# Reading a Binding Surface One Mutation at a Time

The target is an AfsR/SARP family transcriptional regulator from Micromonosporaceae, possibly just one domain of it.

Target sequence: MTVQFRVLGPPEVVRNGRVVPLGGPKQQALLALFLLRPNRFVAAGWLVDALWDARPPASAQTTLRTYVAGLRRAVEPQRSHREPARVLRSHPRGYELRVDADAVDADGVLGG

Starting antibody Fv, with each chain numbered sequentially from its first residue: VH: EVQLVESGGGLVQPGGSLRLSCAASGYQNRPSIENWVRQAPGKGLEWMGWIINQIDIIIYADSVKGRFTFSLDTSKSTAYLQMNSLRAEDTAVYYCARVNDLFNGNYWGQGTLVTVSS VL: DIQMTQSPSSLSASVGDRVTITCKASQNLYNNLAWYQQKPGKAPKALIYSASKRLSGVPYRFSGSGSGTDFTLTISSLQPEDFATYYCQQDAQPPYTFGQGTKVEIK

Structure prediction before any mutation:
Amino acid sequence: MTVQFRVLGPPEVVRNGRVVPLGGPKQQALLALFLLRPNRFVAAGWLVDALWDARPPASAQTTLRTYVAGLRRAVEPQRSHREPARVLRSHPRGYELRVDADAVDADGVLGG
Amino acid sequence: EVQLVESGGGLVQPGGSLRLSCAASGYQNRPSIENWVRQAPGKGLEWMGWIINQIDIIIYADSVKGRFTFSLDTSKSTAYLQMNSLRAEDTAVYYCARVNDLFNGNYWGQGTLVTVSS
Amino acid sequence: DIQMTQSPSSLSASVGDRVTITCKASQNLYNNLAWYQQKPGKAPKALIYSASKRLSGVPYRFSGSGSGTDFTLTISSLQPEDFATYYCQQDAQPPYTFGQGTKVEIK
């Protein structure tokens, strides 16, 4: 039941020693954006501007919600009960990714 | 420790171009937000934009959008600021700053002066 | 753009004094606020991020508090090296605007 984040290469979610697929480049970018601003409120508008800076499509907000749902499943797959999200939390106008210091590869994969 | 050194500043005429460099040392190839900030003589700080070194996302402040271009050369741990169509109001000390909340990092270079004058 | 207003613009204080600087934002930042120290001729140095978290190597006499639109930097016992200009910066939404600065001078 341990979730880890790899950040010294392409950003990855690792669950039980295995990389969890996140999808295409924008889903991977979403993880990177949360990992650059961990343990703080991140506005949905900020994420939209970062992911689609020049011209967000009309569907940008809906697409962001879909990406967040996918990321939440990657980081919280063992929630068998109907409980508030604890790792990727939703707020009225944004989100927060909770990252414990021990959950990040600080030295990277020099040995891996 | 991370150290940032800006270079490439100098005197340039209005309408001219200049490229600034921000070389990092002690860098461990960690994800970071690369910021450019300038300070006109005797004035406060003005954020100019950022680029994220893990992904190809760049945000510019409106005051420089279209005239300035940010780029990275990750193999040299160096960020670049290409400045075109320079104006007198672009006269400032230019700082690069590397921010990484995950690793409790917020590092600034010592700045490089750009003077835009006839 | 989010406007950032610092108070006071300057103050005079003695070594050992408790110094409080405030920063007000025109919009809710949640906890997306940083504090910087800048000495003449030097680059800014980060003190606080996420409203209240100290950067590595920053003395414990520096503390940040607040959320939303009202934030405070406190220096609990002013030291000679603390005479500088202090800036808040919001990093909630681009452009990441700075306050106009607060100059802390020796009395």

Every structure here is a computed model, and every verdict on binding is judged from those models rather than measured, so whether any of these designs really binds is unknown.

## Heavy-chain I to F at position 33

How should the variant with I to F at heavy-chain position 33 be ranked against the starting design in binding the target?

Prediction: Above it. This variant becomes the new parent.

Position 33 sits in CDR-H1. I33 packs on the target's L36 alone, while F33 is modelled against L36, R37 and W46. The likely reason is size: a larger, aromatic side chain covers more of this mostly greasy spot. Nearby, heavy-chain Q54 also picks up packing on the target's G9.

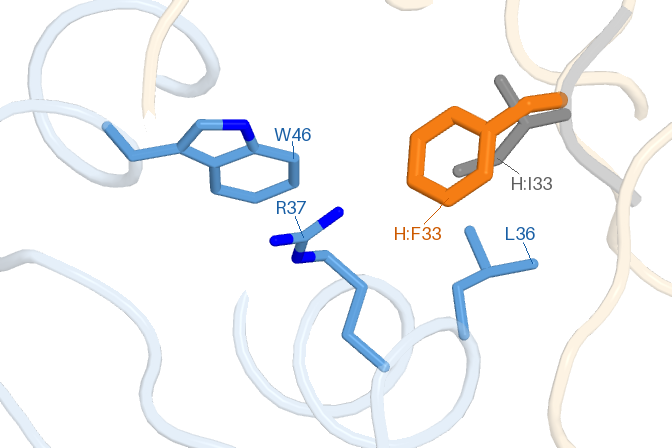
Close-up of heavy-chain I33F, with the old side chain in gray, the new one in orange and the target's L36, R37 and W46 in blue. Throughout, dashed lines are the polar contacts of just the one model drawn; some don't hold up in repeat predictions, and the text doesn't count them.

## Heavy-chain I to S at position 58 with light-chain S to D at position 50

Would the variant with both mutations bind the target better or worse than the parent?

Prediction: Neither; about the same. The parent stays.

Heavy-chain I58, in CDR-H2, only grazes the target's D53, and S58 loses even that. Light-chain S50, in CDR-L2, hydrogen-bonds to the target's R40. D50 brings a negative charge close to that arginine, yet the model shows only slight contact with N39 and R40. Light-chain Y96 gains a hydrogen bond to R37. Perhaps these small changes offset one another, but the pair can't be separated.

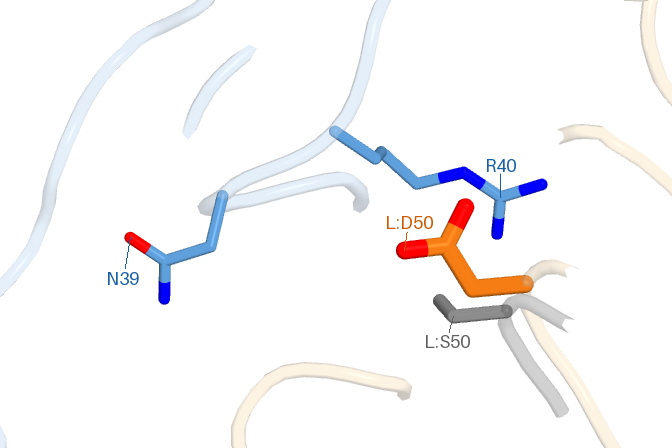
Close-up of light-chain S50D beside the target's N39 and R40.

## Light-chain D to Y at position 91 with Y to V at position 96

Can you tell me whether this pair of mutations improves or worsens binding to the target?

Prediction: Worsens it, by a large margin. The parent stays.

Both positions are in CDR-L3. D91 forms a salt bridge with the target's R40, and its backbone hydrogen-bonds to R37. Y91 keeps the backbone bond, packs on both arginines and hydrogen-bonds to R40, but has no negative charge to offer. Y96 hydrogen-bonds to the target's W46; V96 has no steady contact at all. Losing the salt bridge and the tyrosine's contact together plausibly explains the drop, though not how much each one matters.

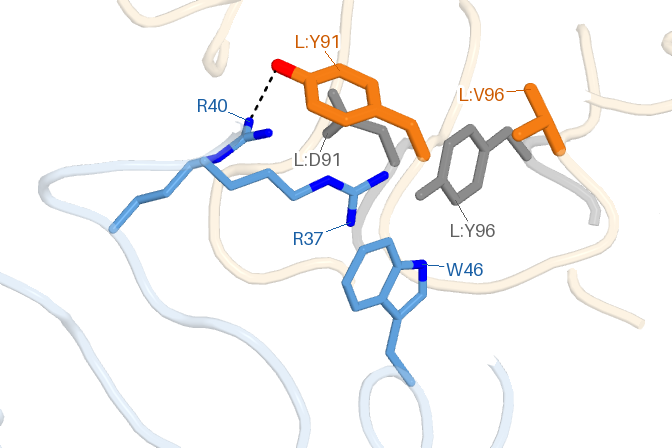
Close-up of light-chain D91Y and Y96V beside the target's R37, R40 and W46.

## Light-chain N to W at position 32

How should the variant with N to W at light-chain position 32 be ranked against the parent?

Prediction: Below the parent, which stays in place.

In CDR-L1, N32 hydrogen-bonds to the side chains of the target's R37 and R40 and to the backbone of F41. W32 swaps all of that for packing on R37, R40, F41 and V42. More surface is touched, but the hydrogen bonds are gone, and that is the probable cost: this spot appears to favor a small polar side chain over a bulky aromatic one. Light-chain P94 also loses its packing on W46.

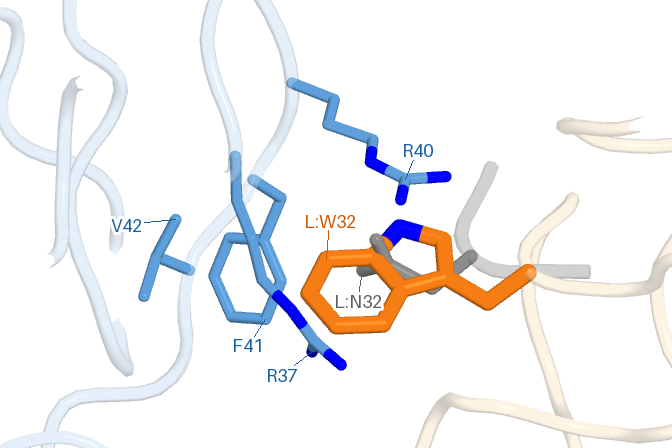
Close-up of light-chain N32W beside the target's R37, R40, F41 and V42.

## Heavy-chain Q to H at position 54

Would the variant with Q to H at heavy-chain position 54 bind the target better or worse than the parent?

Prediction: Neither; about the same. The parent stays.

Q54, in CDR-H2, hydrogen-bonds to the backbone of the target's G9 and packs on the same residue. H54 keeps the hydrogen bond and moves its packing to P11. One polar side chain replaces another and the main contact survives, which probably accounts for the flat result.

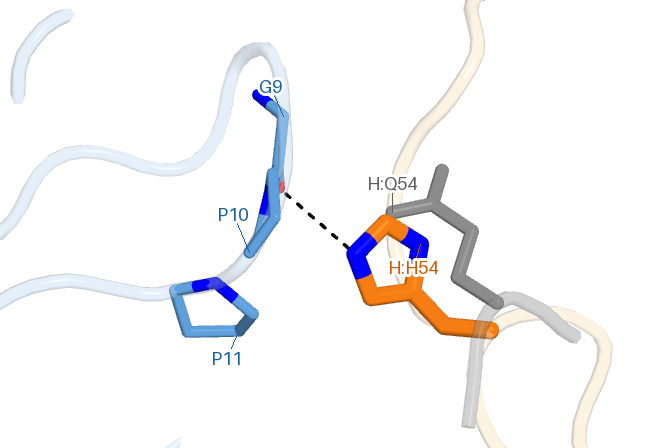
Close-up of heavy-chain Q54H beside the target's G9, P10 and P11.

## Heavy-chain L to I at position 102 with light-chain N to S at position 32

Can you tell me whether this pair of mutations improves or worsens binding to the target?

Prediction: Worsens it. The parent stays.

Heavy-chain L102, in CDR-H3, packs on the target's V7, P38 and V104. I102 is still well buried, touching P38, V99, A101 and V104 but no longer V7. On the light chain, S32 keeps the hydrogen bond to the backbone of F41 but loses those to R37 and R40. The shorter serine may be the weaker link, since the isoleucine still packs broadly, but this variant alone can't settle it.

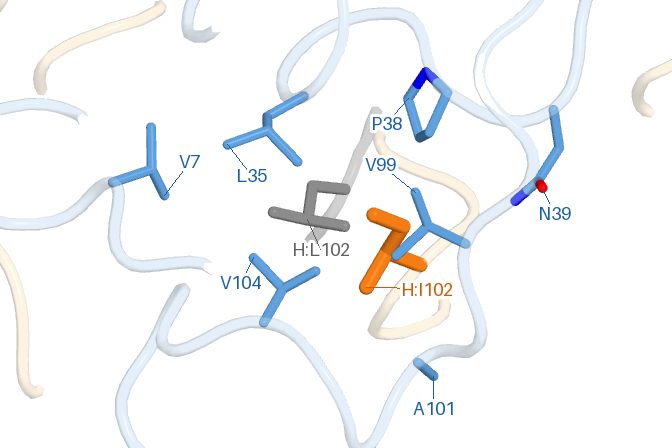
Close-up of heavy-chain L102I beside the target's V7, L35, P38, N39, V99, A101 and V104.

## Heavy-chain I to F at position 55 with light-chain P to T at position 94

How should the variant with both mutations be ranked against the parent?

Prediction: Above the parent. Both mutations carry forward.

Heavy-chain I55, in CDR-H2, packs on the target's A32; F55 reaches P11 as well. Light-chain P94, in CDR-L3, packs on W46, whereas T94 hydrogen-bonds to D49. Some contacts fade elsewhere, including heavy-chain I57 on L33, while light-chain Y96 gains a hydrogen bond to R37. The extra greasy contact from phenylalanine is a reasonable explanation, but the credit belongs to the pair.

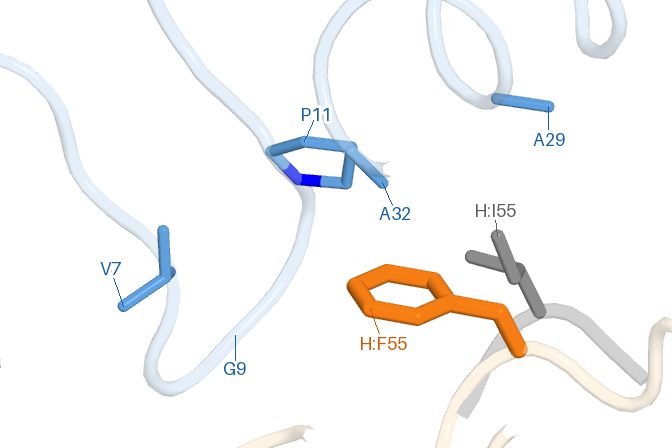
Close-up of heavy-chain I55F beside the target's V7, G9, P11, A29 and A32.

## Heavy-chain I to Y at position 57 with light-chain Y to L at position 96

Would the variant with both mutations bind the target better or worse than the parent?

Prediction: Far worse. The parent stays.

Heavy-chain I57, in CDR-H2, packs on the target's A50. Y57 turns to other partners, packing on A29 and hydrogen-bonding to the backbone of P25. Light-chain Y96 hydrogen-bonds to R37 and W46, and L96 has no steady contact. Leucine can't form side-chain hydrogen bonds, so that loss probably contributes, though the change at position 57 may share the blame.

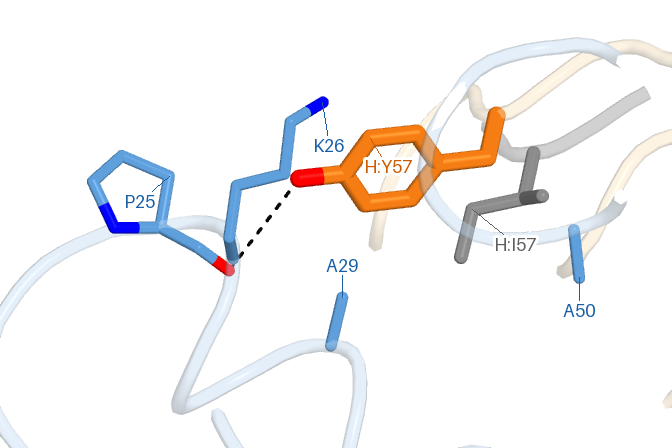
Close-up of heavy-chain I57Y beside the target's P25, K26, A29 and A50.

## Heavy-chain Y to I at position 27 with L to I at position 102

Can you tell me whether this pair of mutations improves or worsens binding to the target?

Prediction: Neither; it looks neutral. The parent stays.

Position 27, in CDR-H1, has no steady target contact before or after. At position 102, L packs on the target's V7, P38 and V104, while I packs on P38, V104 and L110. One greasy side chain replaces another of the same size, which fits a flat result. It also hints that L102I is not the main problem when it appears alongside light-chain N32S.

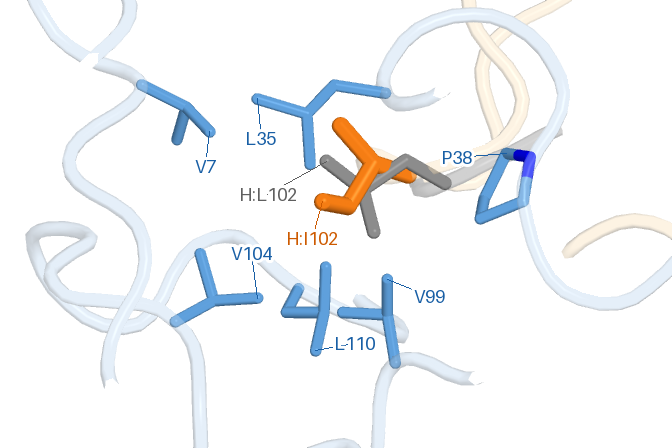
Close-up of heavy-chain L102I beside the target's V7, L35, P38, V99, V104 and L110.

## Heavy-chain Q to L at position 54

How should the variant with Q to L at heavy-chain position 54 be ranked against the parent?

Prediction: Level with the parent, which stays.

In this parent, Q54 makes only glancing contact with the target's V7 and L8. L54 is no more engaged, brushing G9 and P11. With so little touching on either side, the side chain here probably matters little, in line with the histidine variant.

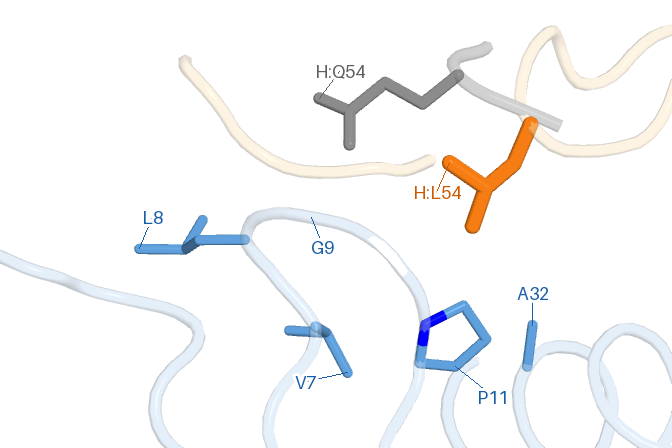
Close-up of heavy-chain Q54L beside the target's V7, L8, G9, P11 and A32.

## Heavy-chain P to L at position 31 with light-chain T to F at position 94

Would the variant with both mutations bind the target better or worse than the parent?

Prediction: Better. Both mutations carry forward into a new parent.

Heavy-chain P31, in CDR-H1, packs on the target's V7 and L36; L31 packs on A32 and L36. Light-chain T94 hydrogen-bonds to D49, while F94 lies against W46, D49 and A50. The broader aromatic contact at position 94 is a likely contributor, but the two mutations arrive together and neither can claim the gain.

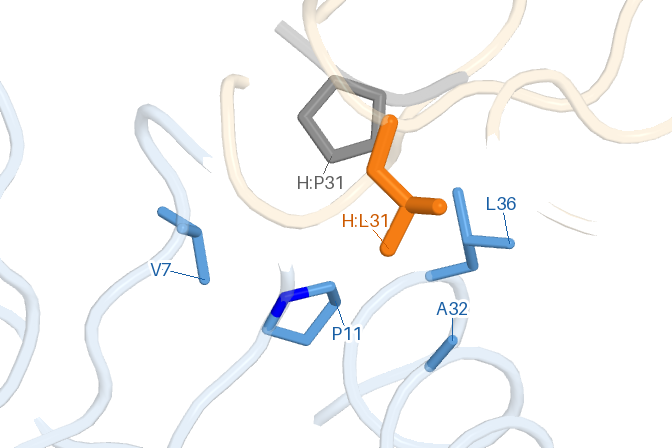
Close-up of heavy-chain P31L beside the target's V7, P11, A32 and L36.

## Light-chain Y to W at position 30

Can you tell me whether Y to W at light-chain position 30 improves or worsens binding to the target?

Prediction: Neither; it looks neutral. The parent stays.

Y30, in CDR-L1, packs on the target's F41. W30 keeps that contact and adds A43 and R93, and heavy-chain R30 gains a salt bridge with D107. On paper this is a richer interface, and the contacts don't explain why it ranks no higher.

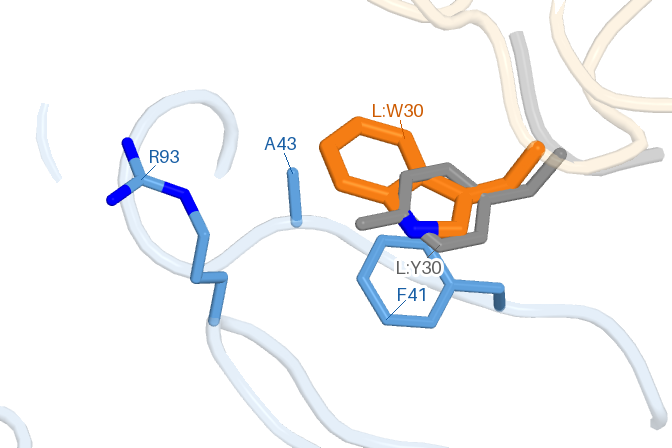
Close-up of light-chain Y30W beside the target's F41, A43 and R93.

## Heavy-chain L to F at position 31 with D to E at position 101

How should the variant with both mutations be ranked against the parent?

Prediction: Level with the parent, which stays.

L31 packs on the target's A32 and L36; F31 spreads over V7, P11, A32, L35 and L36. In CDR-H3, E101 keeps what D101 has: a salt bridge with R40 and a backbone-to-backbone hydrogen bond with L36. Meanwhile, light-chain N32 and Y96 each lose a hydrogen bond to R37. Those losses may cancel the added packing.

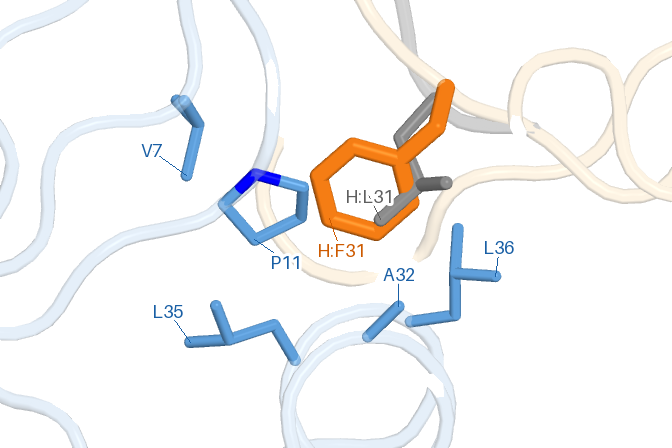
Close-up of heavy-chain L31F beside the target's V7, P11, A32, L35 and L36.

## Light-chain F to Y at position 94

Would the variant with F to Y at light-chain position 94 bind the target better or worse than the parent?

Prediction: Neither; about the same. The parent stays.

F94 packs on the target's W46, D49 and A50. Y94 still packs on W46 and D49, and adds hydrogen bonds to W46's side chain and backbone. The aromatic ring is common to both, so it may be what counts here, with the added hydroxyl bringing no predicted benefit.

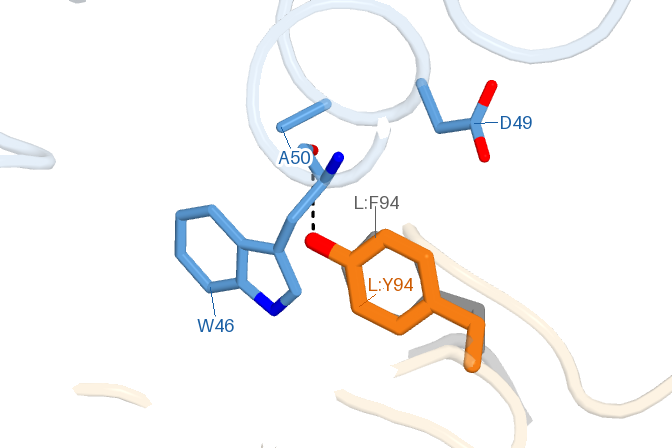
Close-up of light-chain F94Y beside the target's W46, D49 and A50.

## Light-chain S to T at position 50

Can you tell me whether S to T at light-chain position 50 improves or worsens binding to the target?

Prediction: Neither; it looks neutral. The parent stays.

S50 hydrogen-bonds to the target's R40, while T50 barely reaches it. The backbone hydrogen bond between heavy-chain D101 and L36 disappears too. As the ranking holds regardless, the serine's hydrogen bond probably contributes little.

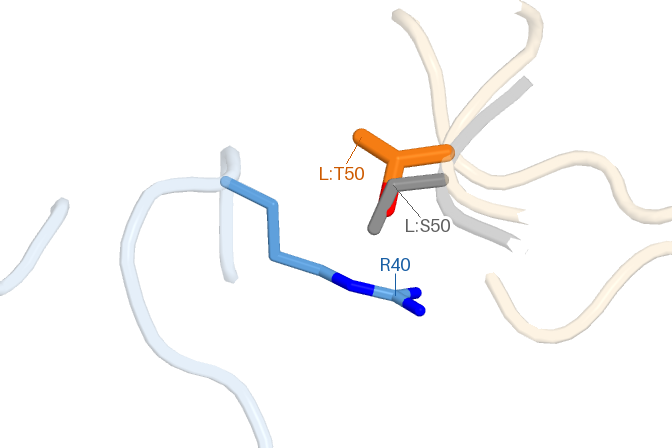
Close-up of light-chain S50T beside the target's R40.

## The design that comes out on top

The best design is the last parent, carrying heavy-chain P31L, I33F and I55F and light-chain P94F. It is predicted to bind far better than the starting design, and its modelled interface is a confident one.

Final design: VH: EVQLVESGGGLVQPGGSLRLSCAASGYQNRLSFENWVRQAPGKGLEWMGWIINQFDIIIYADSVKGRFTFSLDTSKSTAYLQMNSLRAEDTAVYYCARVNDLFNGNYWGQGTLVTVSS VL: DIQMTQSPSSLSASVGDRVTITCKASQNLYNNLAWYQQKPGKAPKALIYSASKRLSGVPYRFSGSGSGTDFTLTISSLQPEDFATYYCQQDAQFPYTFGQGTKVEIK

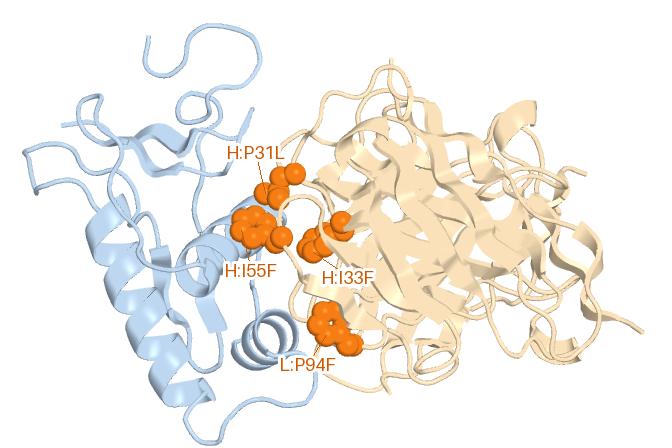
The whole final complex, with the target in pale blue, the binder in pale orange and the side chains that differ from the start as orange spheres.

## What this target wants from a binder

The predictions favor a binder that treats this surface as two neighborhoods. The heavy chain meets a greasy one, built around the target's V7, P11, A32 and L36. Large hydrophobic side chains suit it: F at position 33 is the clearest case, because it is tested alone. F at 55 and L at 31 belong to improved pairs, so their individual shares stay uncertain. At 102, L and I both pack well.

The light chain meets a more polar neighborhood, centered on the target's R37, R40 and W46. Here the predictions favor keeping N at 32, which hydrogen-bonds to both arginines, and an acid at 91 for its salt bridge. Y at 96 looks valuable too: both variants that replace it with a greasy residue fall far behind, though each carries a second mutation. An aromatic residue at 94, F or Y, sits well against W46.

What to avoid, on these predictions, is trading the light chain's polar contacts for bulk or grease. Extra contact is no guarantee of a gain either, as W at light-chain position 30 shows. Heavy-chain position 54 and light-chain position 50 tolerate change, so they offer little leverage but some freedom.